# Binding the HK97 gp10 family phage protein: a minibinder, edit by edit

Our target is the HK97 gp10 family phage protein from Bacillus, and the binder is a 66-residue minibinder.

Target sequence: MSIRIDVSGFGQLAANIGRYNNQMKQRVKDTVDNTATDIQSQAKAEANVDTDDMRRKIEKKPTVSTGGTIRGSVQSLAEYTVHVNYGHMIKAGQVFYDKRSKTFRKVKRTRFIPGSYFFTRSVTKGRSDFSREIGKALRFDG

Starting binder: EKKGSKEKYEILTEFLAEAAKKLMPEFEEEFKSPNGFEFEVDDKKLEGFAAGLLEILKAQFEEEES

The predicted pose of the binder on its target:
Amino acid sequence: MSIRIDVSGFGQLAANIGRYNNQMKQRVKDTVDNTATDIQSQAKAEANVDTDDMRRKIEKKPTVSTGGTIRGSVQSLAEYTVHVNYGHMIKAGQVFYDKRSKTFRKVKRTRFIPGSYFFTRSVTKGRSDFSREIGKALRFDG
Amino acid sequence: EKKGSKEKYEILTEFLAEAAKKLMPEFEEEFKSPNGFEFEVDDKKLEGFAAGLLEILKAQFEEEES
């Protein structure tokens, strides 16, 4: 962190702080936007190739600053993302497409398919990165 | 003289660290809204932040002058 204090002039100090205040809100918005972008990018990268549709549907919404809040948002438009991330049960009798055999098959036993946690890991890293980066947004450069 | 610069830096650093904690959003669970993740920073928490910074620097300036 770089701090410089000019003790020779209150007028100059007040002007510097006025400039800081105007810049800080933009830098906070940029930090939110960068965090959302990084979460999106990591989630896309960690989605495996068998989920190309899911990867393409991981969207970042525009970062908005309205009503005294700054909002970052990443969402998946694929309904099954929750199941891929956290895991899900498959029930005996369900029909699925087996990509290896290229045929439709029927689930013989009810069982749990473990989640990949790809989205969870991306959000967790994003939260950590935000904590590190938000301090930089508040820097006072004088 | 210049000894006060280290104390001013430490005070400002603590103020900025505290302000950063106040800006940390509560990250929602990944899928609370439709299949997604949202987080918000309440920029109203910045209200008075610049004024507080000015008061800290002003106090250090007046202390150095006396």

Everything here, structures and binding outcomes alike, is computed by models that judge predicted interfaces; nothing has been measured.

## Trial 1

The starting design is our first parent, and it takes three edits: L to R at position 16, F to Y at position 31, and F to Y at position 49. In the binder's first helix, L16 only grazes the target's Y20 and L138. F31, in a loop, sits against the target's T81, V82, Y86 and F119. F49, in the second helix, rests on the target's Y20 and M24.

For this triple variant, the predicted binding affinity improves by a large margin, and all three edits carry forward. R16 now hydrogen-bonds to the backbone of G135 and lies along L138 and R139, although R139 carries the same charge. Y31 keeps all four of F31's neighbors, its side chain bonds to the backbone of S76, and its own backbone bonds to Y86. Y49 stays on Y20, trades M24 for L138, and bonds to L138's backbone. Each new side chain adds polar reach, which probably helps, but we can't divide the credit.

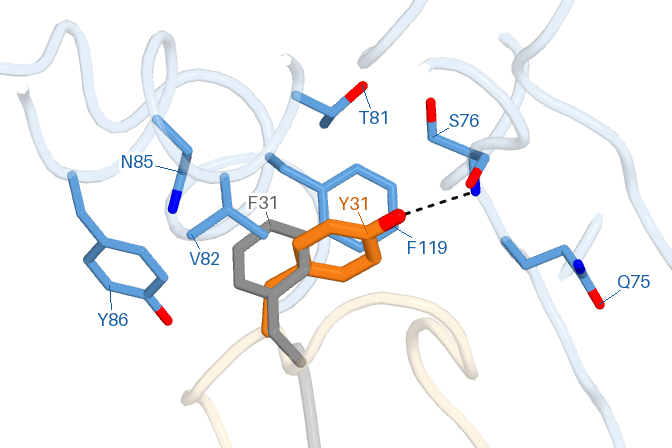
F to Y at position 31, with the old side chain in gray, the new one in orange and the target's residues, including V82, Y86 and F119, in blue. Dashes in these pictures mark polar contacts in a single prediction; some don't hold up in repeat predictions, and the text doesn't count them.

## Trial 2

Now two edits in the second helix: A to Q at position 50 and F to L at position 61. A50 lightly brushes the target's N21 and M24. F61, near the end of the helix, covers the target's G9 and F10.

Status of the pair: predicted affinity improved over the parent, plainly but less dramatically than before. Both edits stay. Q50 now lies properly against N21 and M24, while L61 keeps F10 and gives up G9. Elsewhere, the binder's L12 reaches F140 and Y49 now bonds to Y20 instead of L138's backbone, but E47 loses a salt bridge with K25. A plausible reading is that the longer, polar Q suits N21 better than a small A does. The two edits are not separated, though.

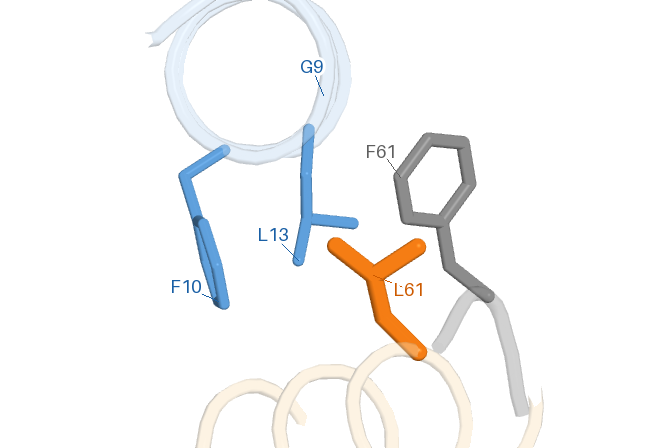
F to L at position 61, near the target's G9, F10 and L13.

## Trial 3

Two more in the second helix: D to V at position 43 and Q to N at position 50. D43, at the start of the helix, sits on the target's G68 and pairs with it backbone to backbone. Q50 we have just met, resting on N21 and M24.

For this double variant, the interface with the target is predicted to bind far worse, so the parent stands. This is curious, because V43 keeps the G68 pairing and gains K25, V28 and I70. But N50 is down to glancing contact, the whole pose shifts, and Y31 and Y49 lose their hydrogen bonds to Y86 and Y20. The shorter N may simply not reach far enough, though either edit could be behind the shift.

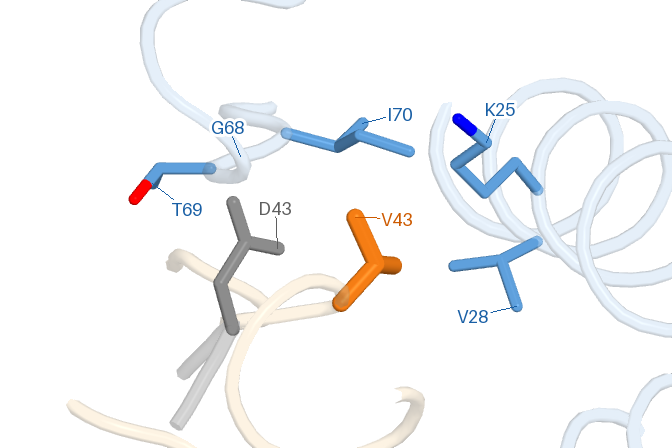
D to V at position 43, near the target's K25, V28, G68 and I70.

## Trial 4

A single edit this time: V to L at position 41. V41 is on the binder's strand, pairing backbone to backbone with the target's I70, its side chain against V28 and F130.

Upon this edit, the complex with the target is expected to form more readily, a plain gain, and L41 joins the parent. L41 keeps the I70 pairing and now leans on I70 itself, but lets go of V28 and F130. So its own contacts don't explain the gain. The better news is in the loop: Y31 touches Q75 and bonds to S76's backbone, and N35's backbone bonds to S73. Perhaps the slightly larger L helps settle that neighboring loop.

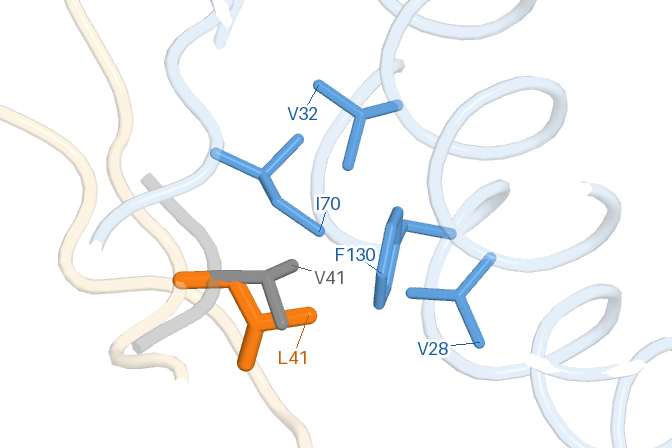
V to L at position 41, with the target's V28, V32, I70 and F130.

## Trial 5

Next, E to D at position 38, also on the strand. E38 makes only light contact with the target's R71, G72 and S73. The charge is unchanged; the side chain is one carbon shorter. What would you guess?

For the D38 variant, the predicted binding affinity declines, and by a lot. The parent is kept. D38 does form a hydrogen bond to S73, yet N35's backbone loses its own bond to that same residue, Y31 leaves Q75, and L12 leaves F140. One new bond apparently doesn't repay what goes missing around it.

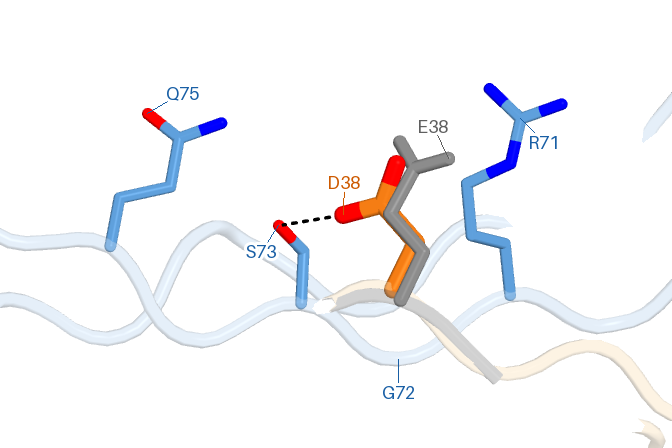
E to D at position 38, near the target's R71, G72, S73 and Q75.

## Trial 6

Three edits: A to M at position 20, F to Q at position 39, and E to R at position 65. A20, in the first helix, skims the target's I134, G135 and L138. F39, mid-strand, is buried against V32, T35, A36 and G72, and pairs with G72 through its backbone. E65, near the binder's tail, has no lasting contact.

Status of the trio: predicted affinity severely diminished versus the parent, which remains in place. The model can't settle on a pose, so there are no new contacts to read. Q39 puts a polar side chain where a greasy aromatic one sat, a likely problem, but three edits arrived together.

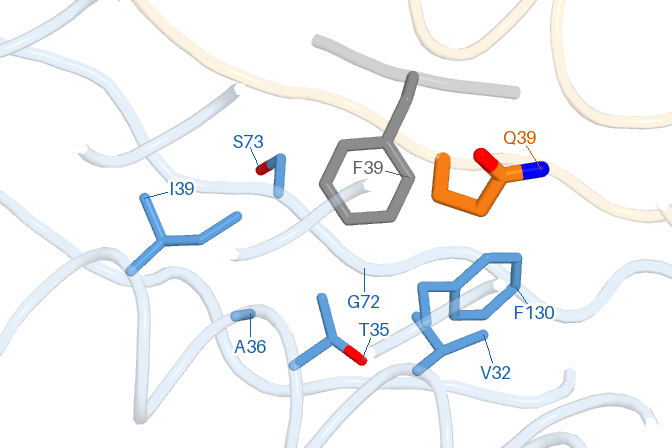
F to Q at position 39, among the target's V32, T35, A36 and F130.

## Trial 7

One edit: E to F at position 28, in the loop between the first helix and the strand. E28 merely grazes the target's V123.

For the F28 variant, the interface with the target is predicted to bind much worse, and the parent holds. Again there is no trustworthy pose. Since E28 did so little at the interface, lost contacts can't account for the drop. Swapping a charge for a large, greasy ring may disturb the loop, but that is a guess.

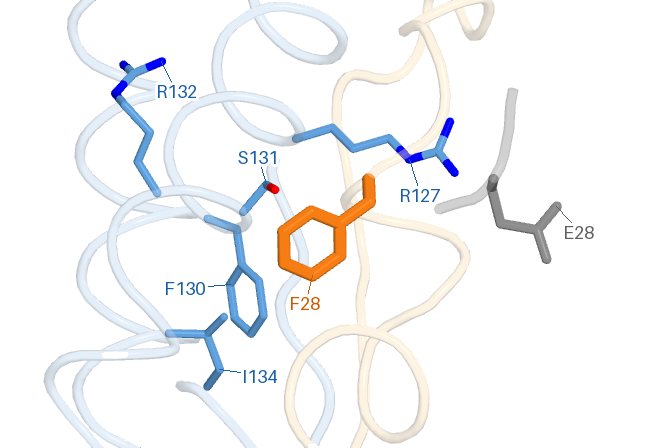
E to F at position 28, laid onto the earlier design's pose, near the target's R127, F130 and I134.

## Trial 8

Three edits: R to F at position 16, L to F at position 46, and L to S at position 54. R16 lies against the target's L138 and F140. In the second helix, L46 fits against M24 and V28, and L54 against I17.

Upon these edits, the complex is expected to form far less readily. Nothing carries forward. Without a dependable pose, we fall back on chemistry: S54 is small and polar where L54 met greasy I17, which probably costs something. How much belongs to the other two is unknown.

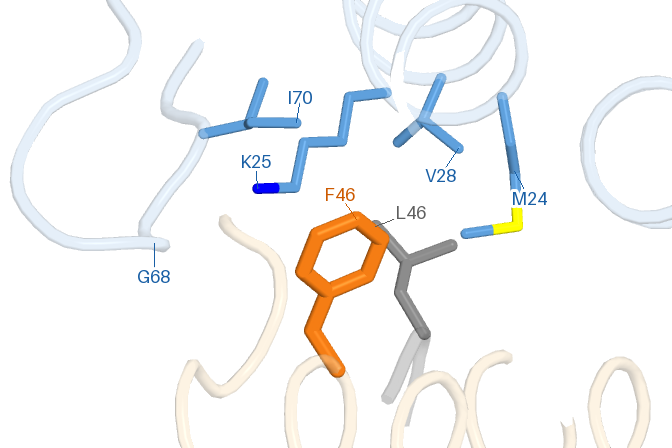
L to F at position 46, with the target's M24, K25 and V28.

## Trial 9

Two edits: D to F at position 43 and Y to V at position 49. D43 still pairs with the target's G68. Y49 touches Y20, M24 and L138, and hydrogen-bonds to Y20.

For this double variant, the predicted binding affinity declines steeply, so we return to the parent. The pose is too uncertain to interpret. V has neither a ring nor a hydroxyl, so V49 can't replace Y49's bond to Y20; that may be part of the loss, with F43 an equally open suspect.

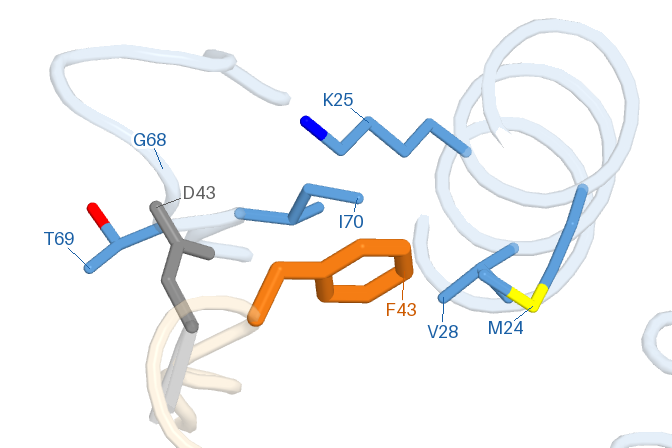
D to F at position 43, near the target's K25, V28, G68 and I70.

## Trial 10

R to F at position 16 returns, now with E to N at position 65. R16 is on the target's L138 and F140; E65 touches nothing steadily.

Status of the pair: predicted affinity greatly diminished versus the parent, which is unchanged. No reliable pose emerges. Since E65 has no interface role, suspicion leans toward F16. Yet R16's neighbors here are greasy, so the contacts don't explain why F should fail.

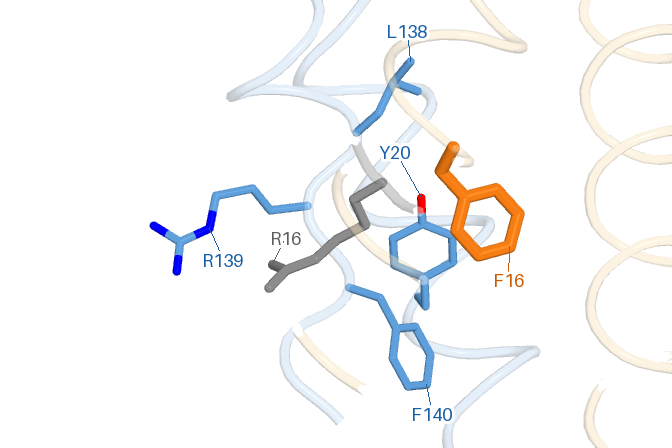
R to F at position 16, near the target's Y20, L138, R139 and F140.

## Trial 11

A single loop edit: N to P at position 35. N35 hydrogen-bonds to the target's K61 and rests on it, while its backbone bonds to S73.

For the P35 variant, the interface is predicted to bind far worse, and N35 stays. The modelled pose is not firm enough to give contacts. Still, P has no polar side chain and a stiffer backbone, so the K61 and S73 bonds are probably hard to keep.

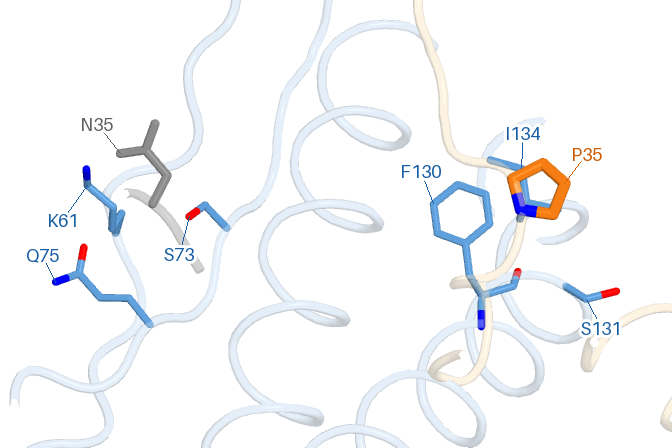
N to P at position 35, laid onto the earlier design's pose, near the target's K61, S73 and Q75.

## Trial 12

E to F at position 28 comes back, paired with E to L at position 64. E28 grazes V123; E64, late in the second helix, has no steady contact with the target.

Upon this pair of edits, the complex is expected to form much less readily, and the parent survives. There is no clear pose. The result agrees with F28 on its own, which fared just as poorly, so L64 at least offers no visible rescue.

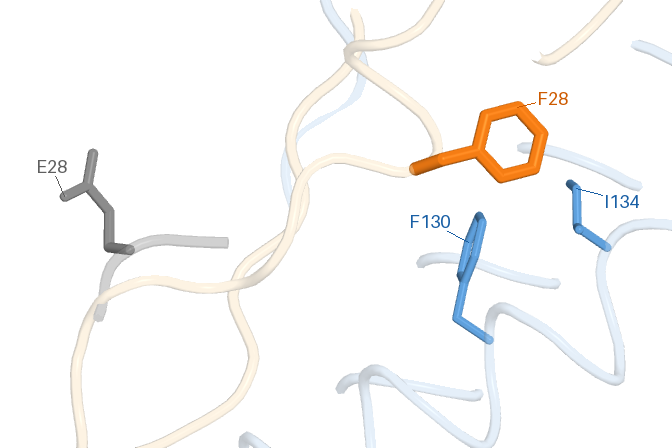
E to F at position 28, laid onto the earlier design's pose, near the target's F130 and I134.

## Trial 13

One edit at a residue that touches nothing: S to K at position 33, in the loop between Y31 and N35. It sounds harmless. Is it?

For the K33 variant, the predicted binding affinity declines sharply, and the parent keeps S33. K33 makes no steady contact either. The damage shows up nearby: Y31 loses Q75 and its bond to S76's backbone, and R16 comes off F140. A longer, charged side chain may be upsetting the loop that holds Y31 in place.

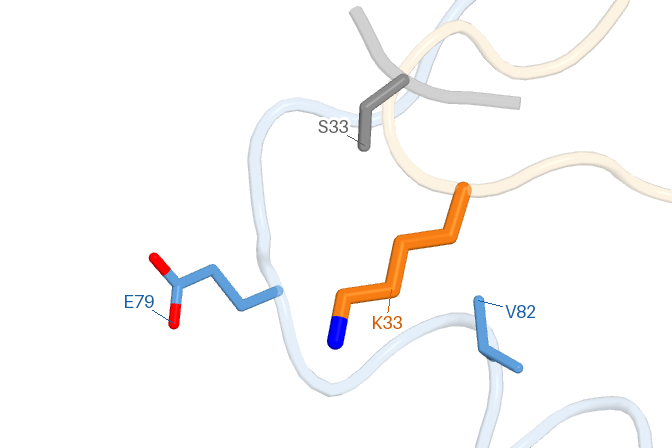
S to K at position 33, with the old binder laid onto the new pose, near the target's E79 and V82.

## Trial 14

Three edits: T to K at position 13, E to F at position 28, and P to S at position 34. T13, in the first helix, has no lasting contact, E28 has its light touch on V123, and P34 brushes the target's Q75.

Status of the trio: predicted affinity heavily diminished versus the parent, so all three are dropped. No convincing pose comes back. F28 was already enough to sink a design alone, so this says little about K13 or S34.

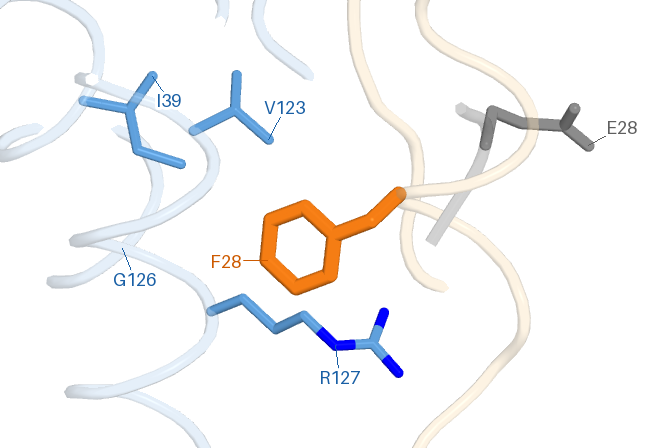
E to F at position 28, near the target's I39, V123, G126 and R127.

## Trial 15

Two loop edits: M to V at position 24 and Y to S at position 31. M24 rests on the target's F130 and S131. Y31 covers Q75, V82, Y86 and F119, with its side chain bonded to S76's backbone and its own backbone bonded to Y86.

For this double variant, the interface is predicted to bind far worse; the parent stands. This time we have a pose to read. V24 keeps both of M24's neighbors, whereas S31 has no steady contact at all. Losing the large aromatic ring is the likelier cause, though the edits came as a pair.

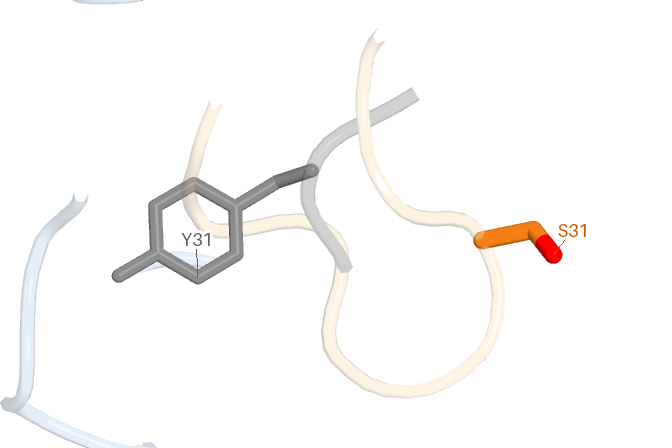
Y to S at position 31, with the old binder laid onto the new pose and no target residue close enough to be drawn.

## Trial 16

E to F at position 28 joins L to F at position 46. E28 skims V123, and L46 sits on the target's M24 and V28.

Upon this pair, the complex is expected to form far less readily. The parent is retained. The pose can't be trusted, and F28 alone could account for the result, so F46 remains unjudged.

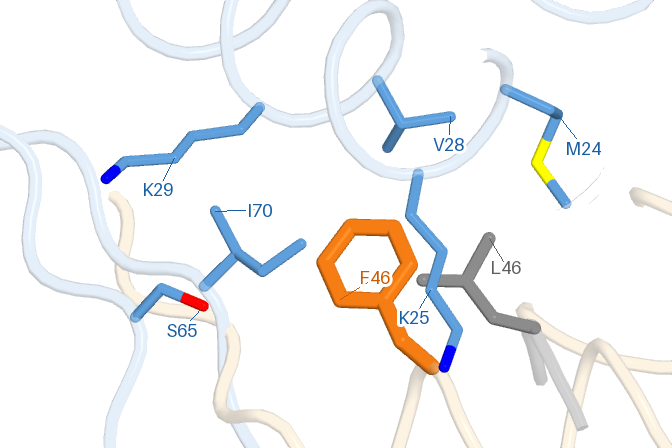
L to F at position 46, laid onto the earlier design's pose, near the target's M24, K25 and V28.

## Trial 17

F46 again, now with M to V at position 24. L46 touches the target's M24 and V28; the binder's own M24 touches F130 and S131.

For this variant, the predicted binding affinity declines by a wide margin, and neither edit is kept. The model offers no firm pose. Perhaps the bulkier ring doesn't fit where L46 sits, but V24 is in the mix too.

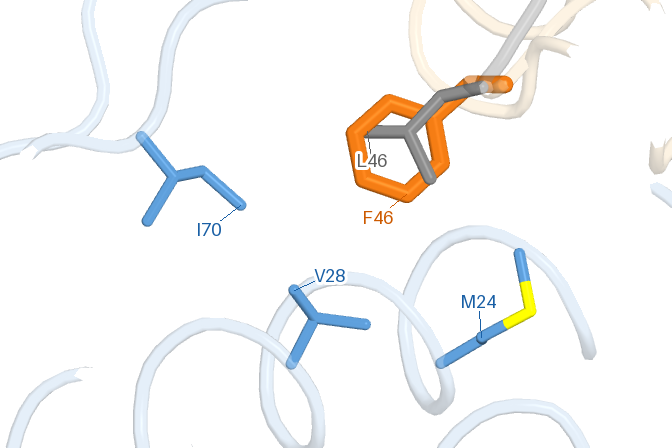
L to F at position 46, near the target's M24, V28 and I70.

## Trial 18

Three familiar edits together: R to F at position 16, E to F at position 28, and E to L at position 64. R16 leans on L138 and F140, E28 barely meets V123, and E64 meets nothing steadily.

Status of the trio: predicted affinity drastically diminished versus the parent, which carries on. No usable pose appears. With F28 present, the result can't tell us anything new about F16 or L64.

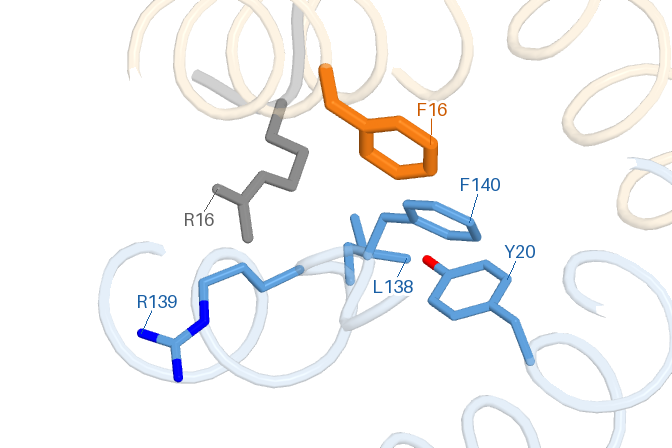
R to F at position 16, near the target's Y20, L138 and F140.

## Trial 19

L to F at position 46 meets L to I at position 57. L46 covers M24 and V28; L57, further along the second helix, covers the target's L13 and I17.

For this double variant, the interface is predicted to bind far worse, and the parent is untouched. The pose is again unsettled. I is as greasy as L but shaped differently, so either position may be sensitive to shape; the pair doesn't tell us which.

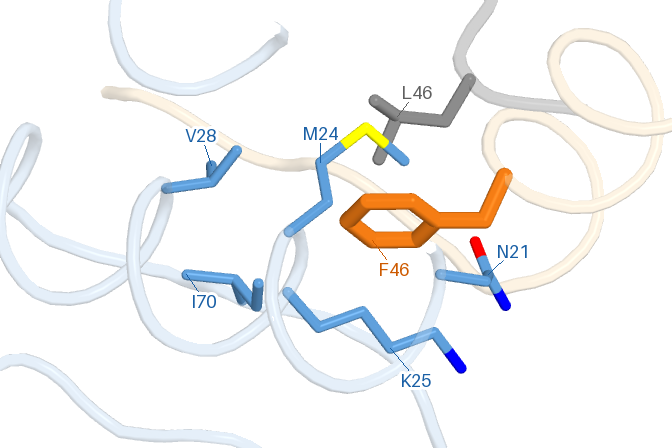
L to F at position 46, near the target's N21, M24, K25 and V28.

## The design we end with

The best design overall is the one from trial 4. It carries R16, Y31, L41, Y49, Q50 and L61, and is predicted to bind far better than the start.

Final binder: EKKGSKEKYEILTEFRAEAAKKLMPEFEEEYKSPNGFEFELDDKKLEGYQAGLLEILKAQLEEEES

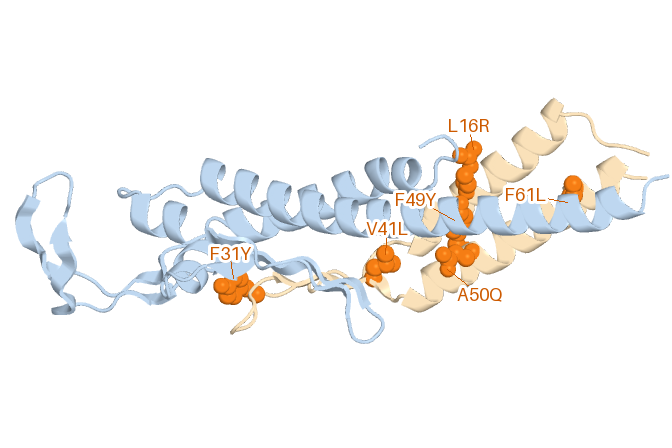
The whole final complex, with the target in pale blue, the binder in pale orange and the side chains that differ from the start as orange spheres.

## What this target wants from a binder

The predictions favor a binder that lays one strand along the target's I70, G72 and V74, pairing backbone to backbone. From that strand, F37 and F39 point greasy rings at the target, F39 toward V32, T35 and A36, while E40 forms a salt bridge with R71. L at position 41 is the one strand edit that helps by itself; even shortening E38 to D is costly.

The loop before the strand needs a large aromatic side chain with a polar tip at position 31, and N at position 35 to meet K61 and S73. Replacing N35 with P is predicted to hurt badly, as are F at position 28 and K at position 33, although neither E28 nor S33 does much at the interface. Quiet loop positions are best left alone.

The second helix wants greasy side chains, L46, L53, L54, L57 and L61, along the target's helices, with Y49 near Y20 and Q50 near N21 and M24. Every design with F46 fares badly, but always in company, so that warning is provisional. The same goes for N50, V49 and S54. In the first helix, R16 arrives with a large gain and F16 appears only in losing combinations, so R is the safer choice there, without proof that it earns the credit.